# Tuning a nanobody against acylphosphatase

Our target is acylphosphatase from Synechococcales.

Target sequence: MAKRLERDGQPNRSLRIPAERWRFRIRGLVQGVGYRAGCCRRAQELGLAGWVRNCSDGSVEVQAEGDEQRLTELRVWCEGGPPGARVDSVDGSRVATTGADWFEIRPNHFQGGALTR

Starting nanobody, numbered sequentially rather than by an antibody scheme: QVQLVESGGGLVQPGGSLRLSCAASGFTFSDHPMNWVRQPPGKGLEWVSGIGMKGKRKTYADSVEGRFTIIRDNDKKMVYLQMTSLKTEDTAVYYCAKDVVILYYEDGTEIIVTSEGQGTQVTVSS

This is the structural model for those sequences.
Amino acid sequence: MAKRLERDGQPNRSLRIPAERWRFRIRGLVQGVGYRAGCCRRAQELGLAGWVRNCSDGSVEVQAEGDEQRLTELRVWCEGGPPGARVDSVDGSRVATTGADWFEIRPNHFQGGALTR
Amino acid sequence: QVQLVESGGGLVQPGGSLRLSCAASGFTFSDHPMNWVRQPPGKGLEWVSGIGMKGKRKTYADSVEGRFTIIRDNDKKMVYLQMTSLKTEDTAVYYCAKDVVILYYEDGTEIIVTSEGQGTQVTVSS
Repeated sequence: MAKRLERDGQPNRSLRIPAERWRFRIRGLVQGVGYRAGCCRRAQELGLAGWVRNCSDGSVEVQAEGDEQRLTELRVWCEGGPPGARVDSVDGSRVATTGADWFEIRPNHFQGGALTR
Repeated sequence: QVQLVESGGGLVQPGGSLRLSCAASGFTFSDHPMNWVRQPPGKGLEWVSGIGMKGKRKTYADSVEGRFTIIRDNDKKMVYLQMTSLKTEDTAVYYCAKDVVILYYEDGTEIIVTSEGQGTQVTVSS
């Protein structure tokens, strides 16, 4: 009768890849074309936290936080954008993580929690 | 396939309490914020509350803040809405929703809900 050995008992939780936070600046014809809504939906599909906003110079800024593979997939989406967008460039950099807990569009009317005061 | 199953609704008098539950399956629960939305009789969907994927951040509509509490249990893949001090205006079908996008316009707000359950009826009546 064979006996099953349980060497670990539980999966090693320390194998998770640490979270990173990336900042993108997207330039082109990217405002007024549904970019923020599309970005938010894609980030949510990927389980990323952070935000997207319009900038006064016509660009879009994204900050997203999560594992590197999922952040890369978001960047790929950002390089194409939604139908109707023309993306001329996506400039990225790493920034400090914040422990963000969801992804939102930053408006004058905040989505609760993300702007808790 | 995403499945969300709400329960715990019922008939209650004004001032009463109820606890709604939502069982989730078919997706990586801990990677998604969760929400409660409601549909009062003859009206459109109204966002009620949201909770971040780690359960640290909680938000509430002005009309329910101080009376409702959202809670999640990532190990059990459950979301709860603890409702107290219920009012007749709280009468609605309540839905648990995975991910919500809120769009703000000058004259209003639009809520996009991509996955929700069948709903549970809450009726607050004398």

Every structure and outcome here is a computed prediction, untested by experiment.

## Round 1: K54→R + I112→E

We begin with K54→R + I112→E, and the pair is expected to enhance affinity. The binder's K54 rests against target D101 and hydrogen-bonds to it through its own backbone. Arginine keeps that bond, adds a salt bridge to D101, and bonds to the backbone of target G99 and A100.

Meanwhile, binder I112 only grazes R41, on a target helix, whereas glutamate forms a salt bridge with it. Both mutations make chemical sense, but we cannot divide the credit. We carry both forward.

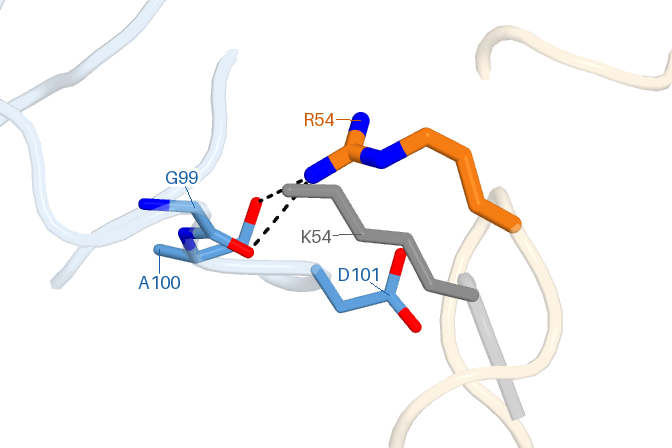
K54→R beside target G99, A100 and D101, with the old side chain in gray, the new one in orange and target residues in blue. Throughout, dashed lines are the polar contacts of just the one model drawn; a bond that most other predictions lack is treated as absent in the text.

## Round 2: Y104→R

With Y104→R, predicted binding stays about the same. The binder's tyrosine lies against target P107, L115 and R117, while arginine finds no lasting partner. Those aromatic contacts therefore seem dispensable. The best design so far stays as it is.

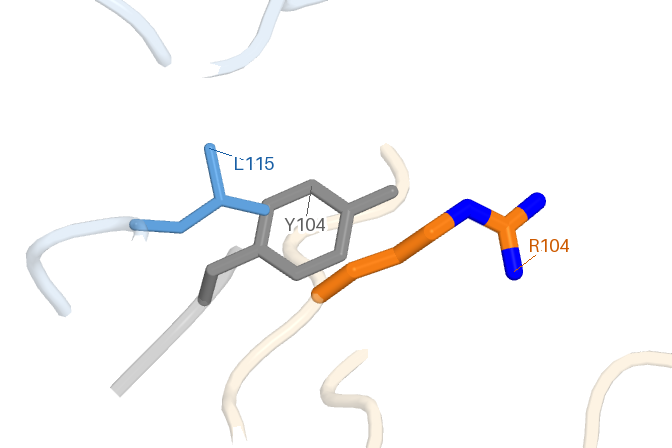
Y104→R near target L115, with the old binder superimposed on the new pose.

## Round 3: H32→Y + Y104→E

Next comes H32→Y + Y104→E, a far poorer predicted binder. Beforehand, binder H32 hydrogen-bonds to the backbone of target Q44. Afterward, the nanobody cannot be placed reliably, so we have no new contacts to read. Since Y104 has just proved replaceable, we might suspect the larger ring at 32 or the negative charge at 104. We keep neither.

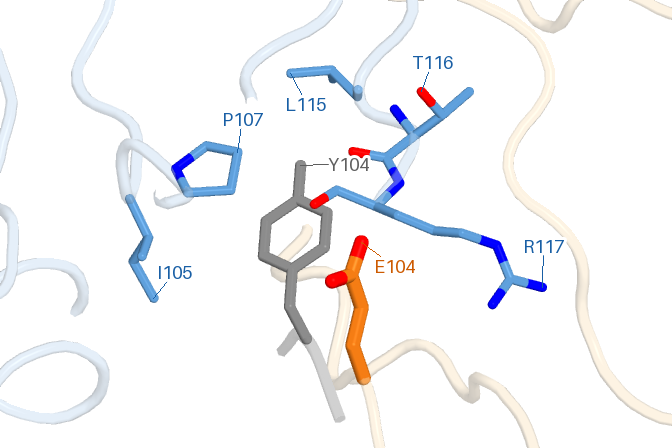
Y104→E near target P107, L115 and R117, with the variant overlaid on the earlier pose.

## Round 4: R57→K + Y104→R + Y105→D

The combination R57→K + Y104→R + Y105→D comes out ahead in the prediction. At binder position 57, lysine preserves the backbone hydrogen bond to target D101 and the contact with W102, and adds a salt bridge to target E104. Binder R104 gives up the tyrosine's packing and merely brushes target P107, while position 105 has no stable contact before or after.

The nanobody also shifts, bringing its V101 against target A37 and its L103 against target I105. The gain could reflect the salt bridge, the new seating or both. All three mutations stay.

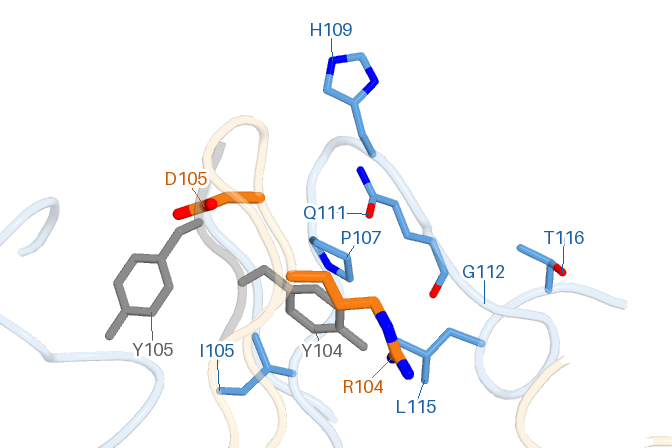
Y104→R + Y105→D, with target residues including I105, P107, H109 and L115.

## Round 5: P33→Q

Now we try P33→Q alone, and the modelled interface improves greatly. The binder's proline sits against target W102. Glutamine retains that contact, reaches target Q44, and hydrogen-bonds to the backbone of target F103.

Its longer side chain ends in an amide, which probably satisfies a backbone group that proline cannot. Notice that the gain comes even though binder K57 loses its salt bridge to target E104. Q33 joins the best design so far.

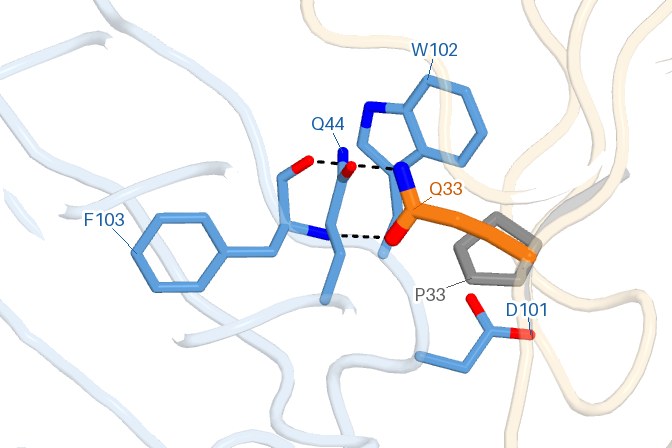
P33→Q among target Q44, D101, W102 and F103.

## Round 6: G55→Y + V101→Y

Together, G55→Y + V101→Y are predicted to destabilize the complex severely. Binder Y55 keeps glycine's backbone bond to target D101 and adds packing against P11, G99 and D101. Binder V101 nestles against target A37, C40 and R41, but tyrosine retains only C40 and reaches toward I105.

The pose moves, and despite some new contacts, binder Q33 loses target Q44 and F103, binder H32 loses target E45, and binder R54 approaches the like-charged target R16. The added bulk plausibly displaces a better arrangement. We discard both mutations.

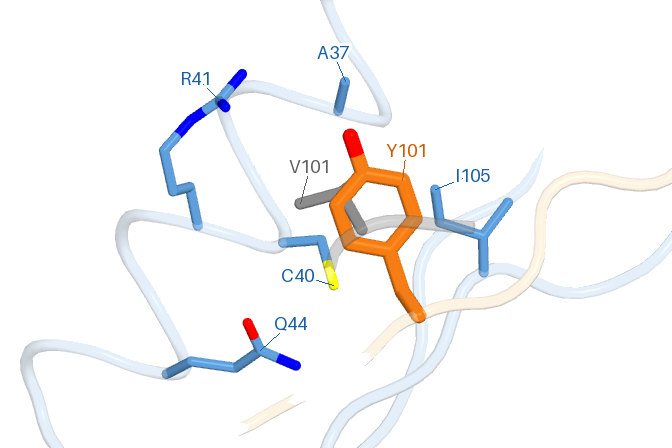
V101→Y with target A37, C40, R41, Q44 and I105.

## Round 7: R54→K + V101→M

R54→K + V101→M is expected to reduce affinity. Lysine at binder position 54 still touches target D101 but lacks arginine's bonds to the backbone of G99 and A100. Methionine at binder position 101 trades target R41 for I105. Either change could be responsible, so R54 and V101 remain.

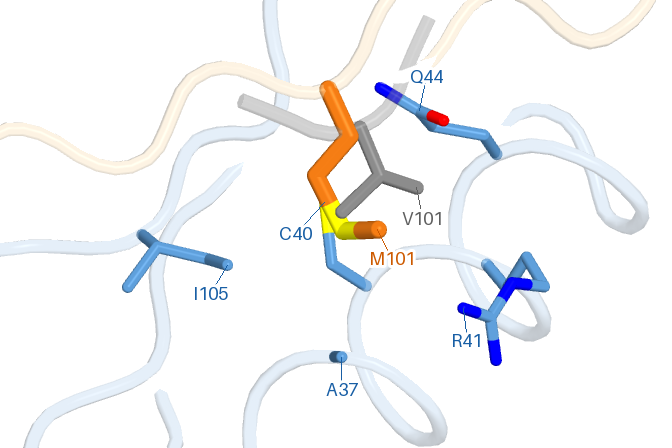
V101→M beside target A37, C40, R41, Q44 and I105.

## Round 8: V100→I + G108→S

After V100→I + G108→S, the modelled interface is essentially unchanged. Binder position 100 bonds to target Q44 through its backbone, which isoleucine supplies just as valine does. Binder position 108 makes no persistent contact either way. Neither mutation is kept.

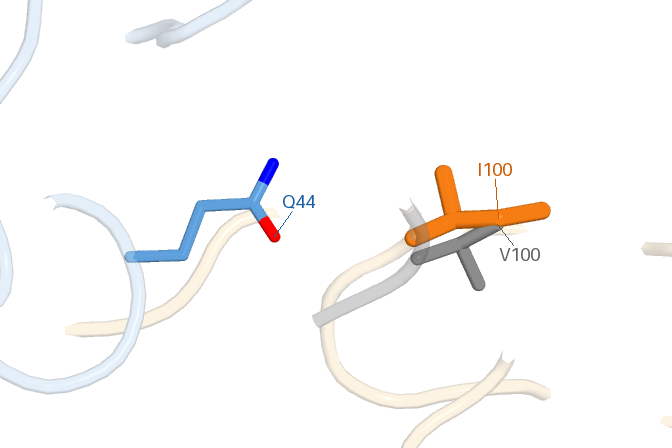
V100→I next to target Q44.

## Round 9: G52→H + V101→T

With G52→H + V101→T, the design comes out far behind in the prediction, and no dependable bound arrangement emerges. Binder G52 ordinarily skims target D101 and W102, where a histidine may not fit. Threonine, though shaped like valine, puts a hydroxyl into a position that faces target A37, C40 and R41. Both explanations are inferences, and we drop the pair.

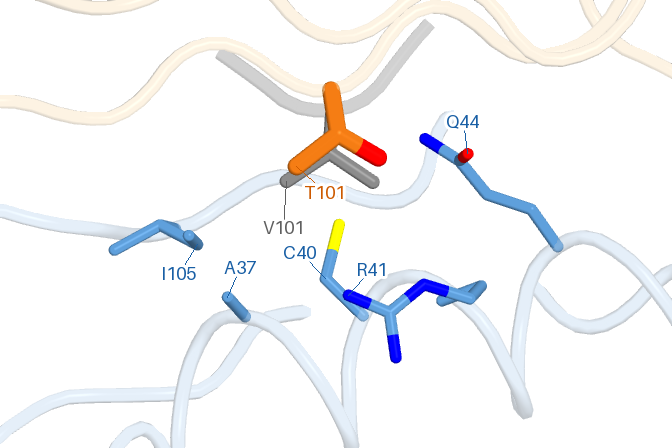
V101→T overlaid on the earlier pose, near target A37, C40 and R41.

## Round 10: Q33→A + V100→L

When we make Q33→A + V100→L, the modelled interface deteriorates. Alanine at binder position 33 loses target Q44 and the F103 hydrogen bond, and scarcely reaches W102. Binder L100 preserves the backbone bond to target Q44.

As the pose shifts, binder V101 loses target R41, although binder R54 gains a salt bridge to target D101 and binder T59 meets W102. Losing glutamine is the likelier cause, but it is not tested alone. We retain Q33 and V100.

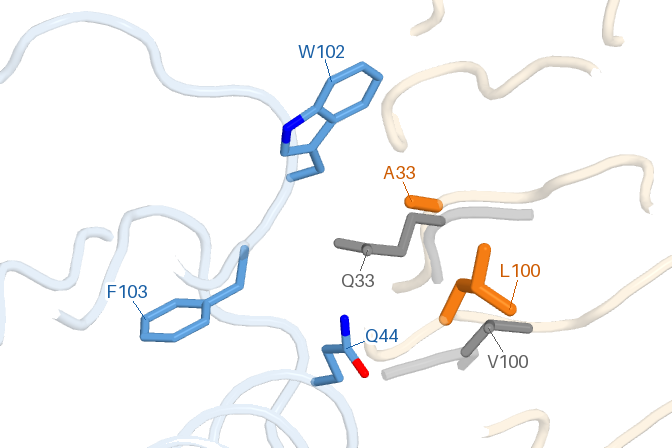
Q33→A + V100→L with target Q44, W102 and F103.

## Round 11: T59→L

T59→L comes out about level in the prediction. The binder's threonine hardly reaches target W102, whereas leucine settles against it. So an extra hydrophobic contact need not bring a gain, perhaps because binder Q33 and K57 already engage this tryptophan. T59 stays.

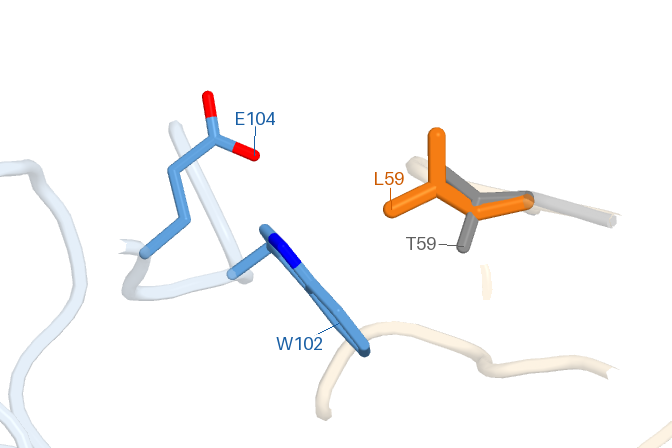
T59→L near target W102 and E104, with the old binder superimposed on the new pose.

## Round 12: E112→I

The reversal E112→I leaves expected affinity about where it is. The binder loses its salt bridge to target R41, and isoleucine only grazes target A37. That bridge may barely repay the cost of stripping water from its charges. This hints that R54 matters more in round 1, although the surrounding design now differs. We continue with E112.

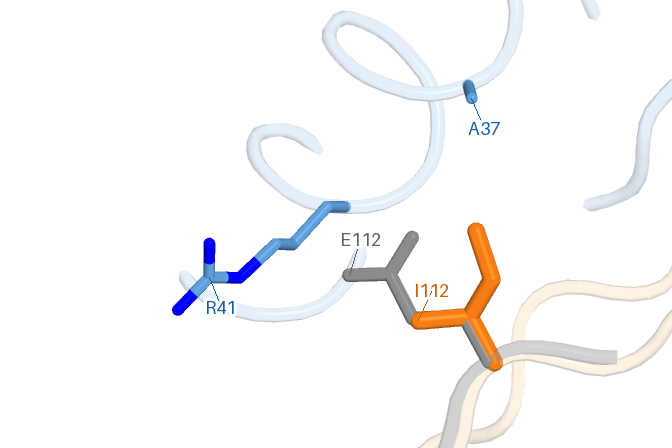
E112→I beside target A37 and R41.

## Round 13: G52→L + R54→M + E112→Y

G52→L + R54→M + E112→Y gives a much poorer predicted binder, with no trustworthy placement on the target. Methionine cannot reproduce arginine's side-chain bonds to target G99 and A100, and leucine may crowd target D101 and W102. Losing the bridge to target R41 seems tolerable, though tyrosine could bring problems of its own. Both variants replacing binder G52 fare very badly, but neither isolates it. We keep none of these mutations.

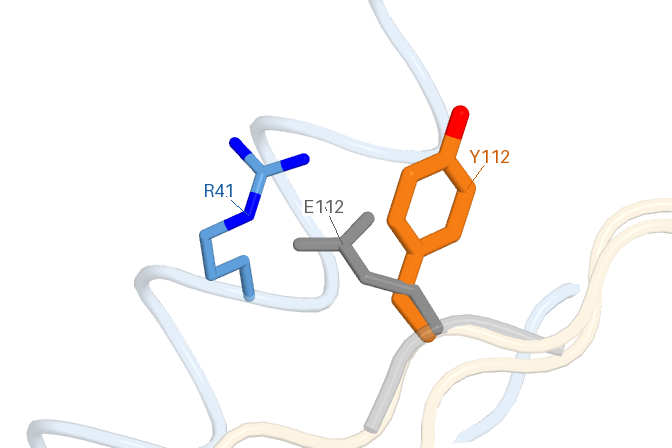
E112→Y near target R41, with the variant overlaid on the earlier pose.

## Round 14: Q33→V + I102→M

Q33→V + I102→M is expected to reduce affinity sharply. Valine at binder position 33 still meets target W102 but loses Q44 and the bond to F103. Binder position 102 only brushes target I105 with either side chain.

Binder K57 regains its bridge to target E104, and binder T59 contacts W102, yet these do not compensate. Suspicion again falls on the missing amide, though the contacts do not explain why this loss exceeds that in round 10. We set the pair aside.

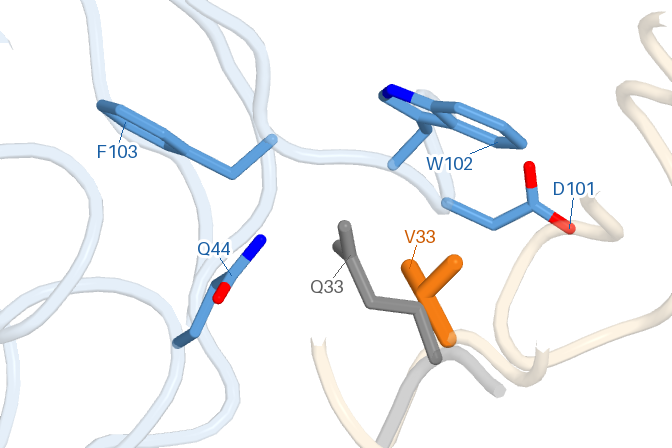
Q33→V among target Q44, D101, W102 and F103.

## Round 15: L103→F

L103→F makes no appreciable difference to predicted stability. Phenylalanine keeps the binder's contact with target I105 and adds A37, while binder D99 loses its contact with target Q44. The gain and loss may cancel, and L103 stays.

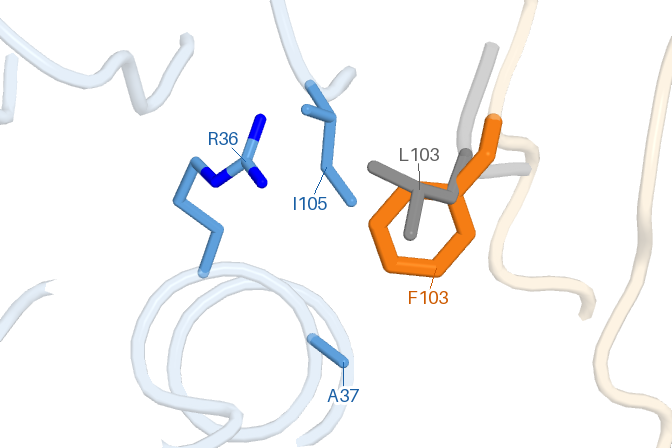
L103→F with target R36, A37 and I105.

## What this target wants

The overall best is the design from round 5, carrying P33→Q + K54→R + R57→K + Y104→R + Y105→D + I112→E. It is a far better predicted binder than the start, and its interface is modelled with confidence.

Final sequence: QVQLVESGGGLVQPGGSLRLSCAASGFTFSDHQMNWVRQPPGKGLEWVSGIGMRGKKKTYADSVEGRFTIIRDNDKKMVYLQMTSLKTEDTAVYYCAKDVVILRDEDGTEIEVTSEGQGTQVTVSS

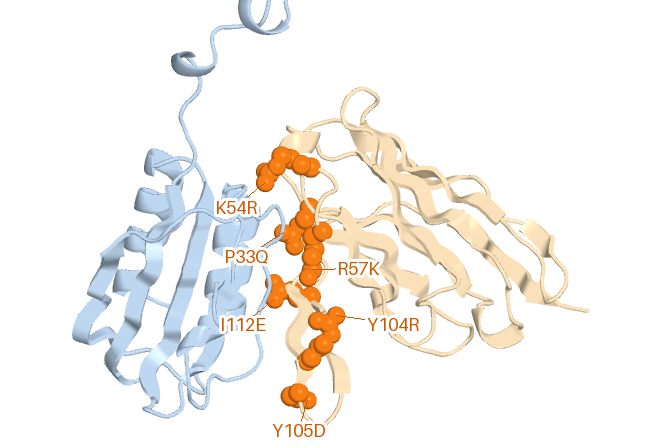
The whole final complex, with the target in pale blue, the binder in pale orange and side chains that differ from the start as orange spheres.

The predictions favor a binder that hydrogen-bonds along the target loop from T98 to F103. The clearest case is glutamine at binder position 33, which spans target Q44 and W102 and bonds to the F103 backbone. Binder residues 53 to 57 hold target D101 through their backbone, and arginine appears preferable at 54, where it also reaches the target's backbone.

On the helical side, the predictions favor a compact hydrophobic residue, valine, at binder position 101, against target A37, C40 and R41. The binder's D31 pairs with target R70, and its H32, D99 and V100 gather around target Q44, though their individual importance is untested. Binder positions 59, 100, 103, 104 and 112 each accept an alternative with little predicted change.

What the predictions disfavor, always in combined mutations, is a small nonpolar residue at binder position 33, bulk in place of G52 or G55, tyrosine at 32, and a larger or more polar side chain at 101. They favor preserving the hydrogen bonds to the target loop over simply adding contacts.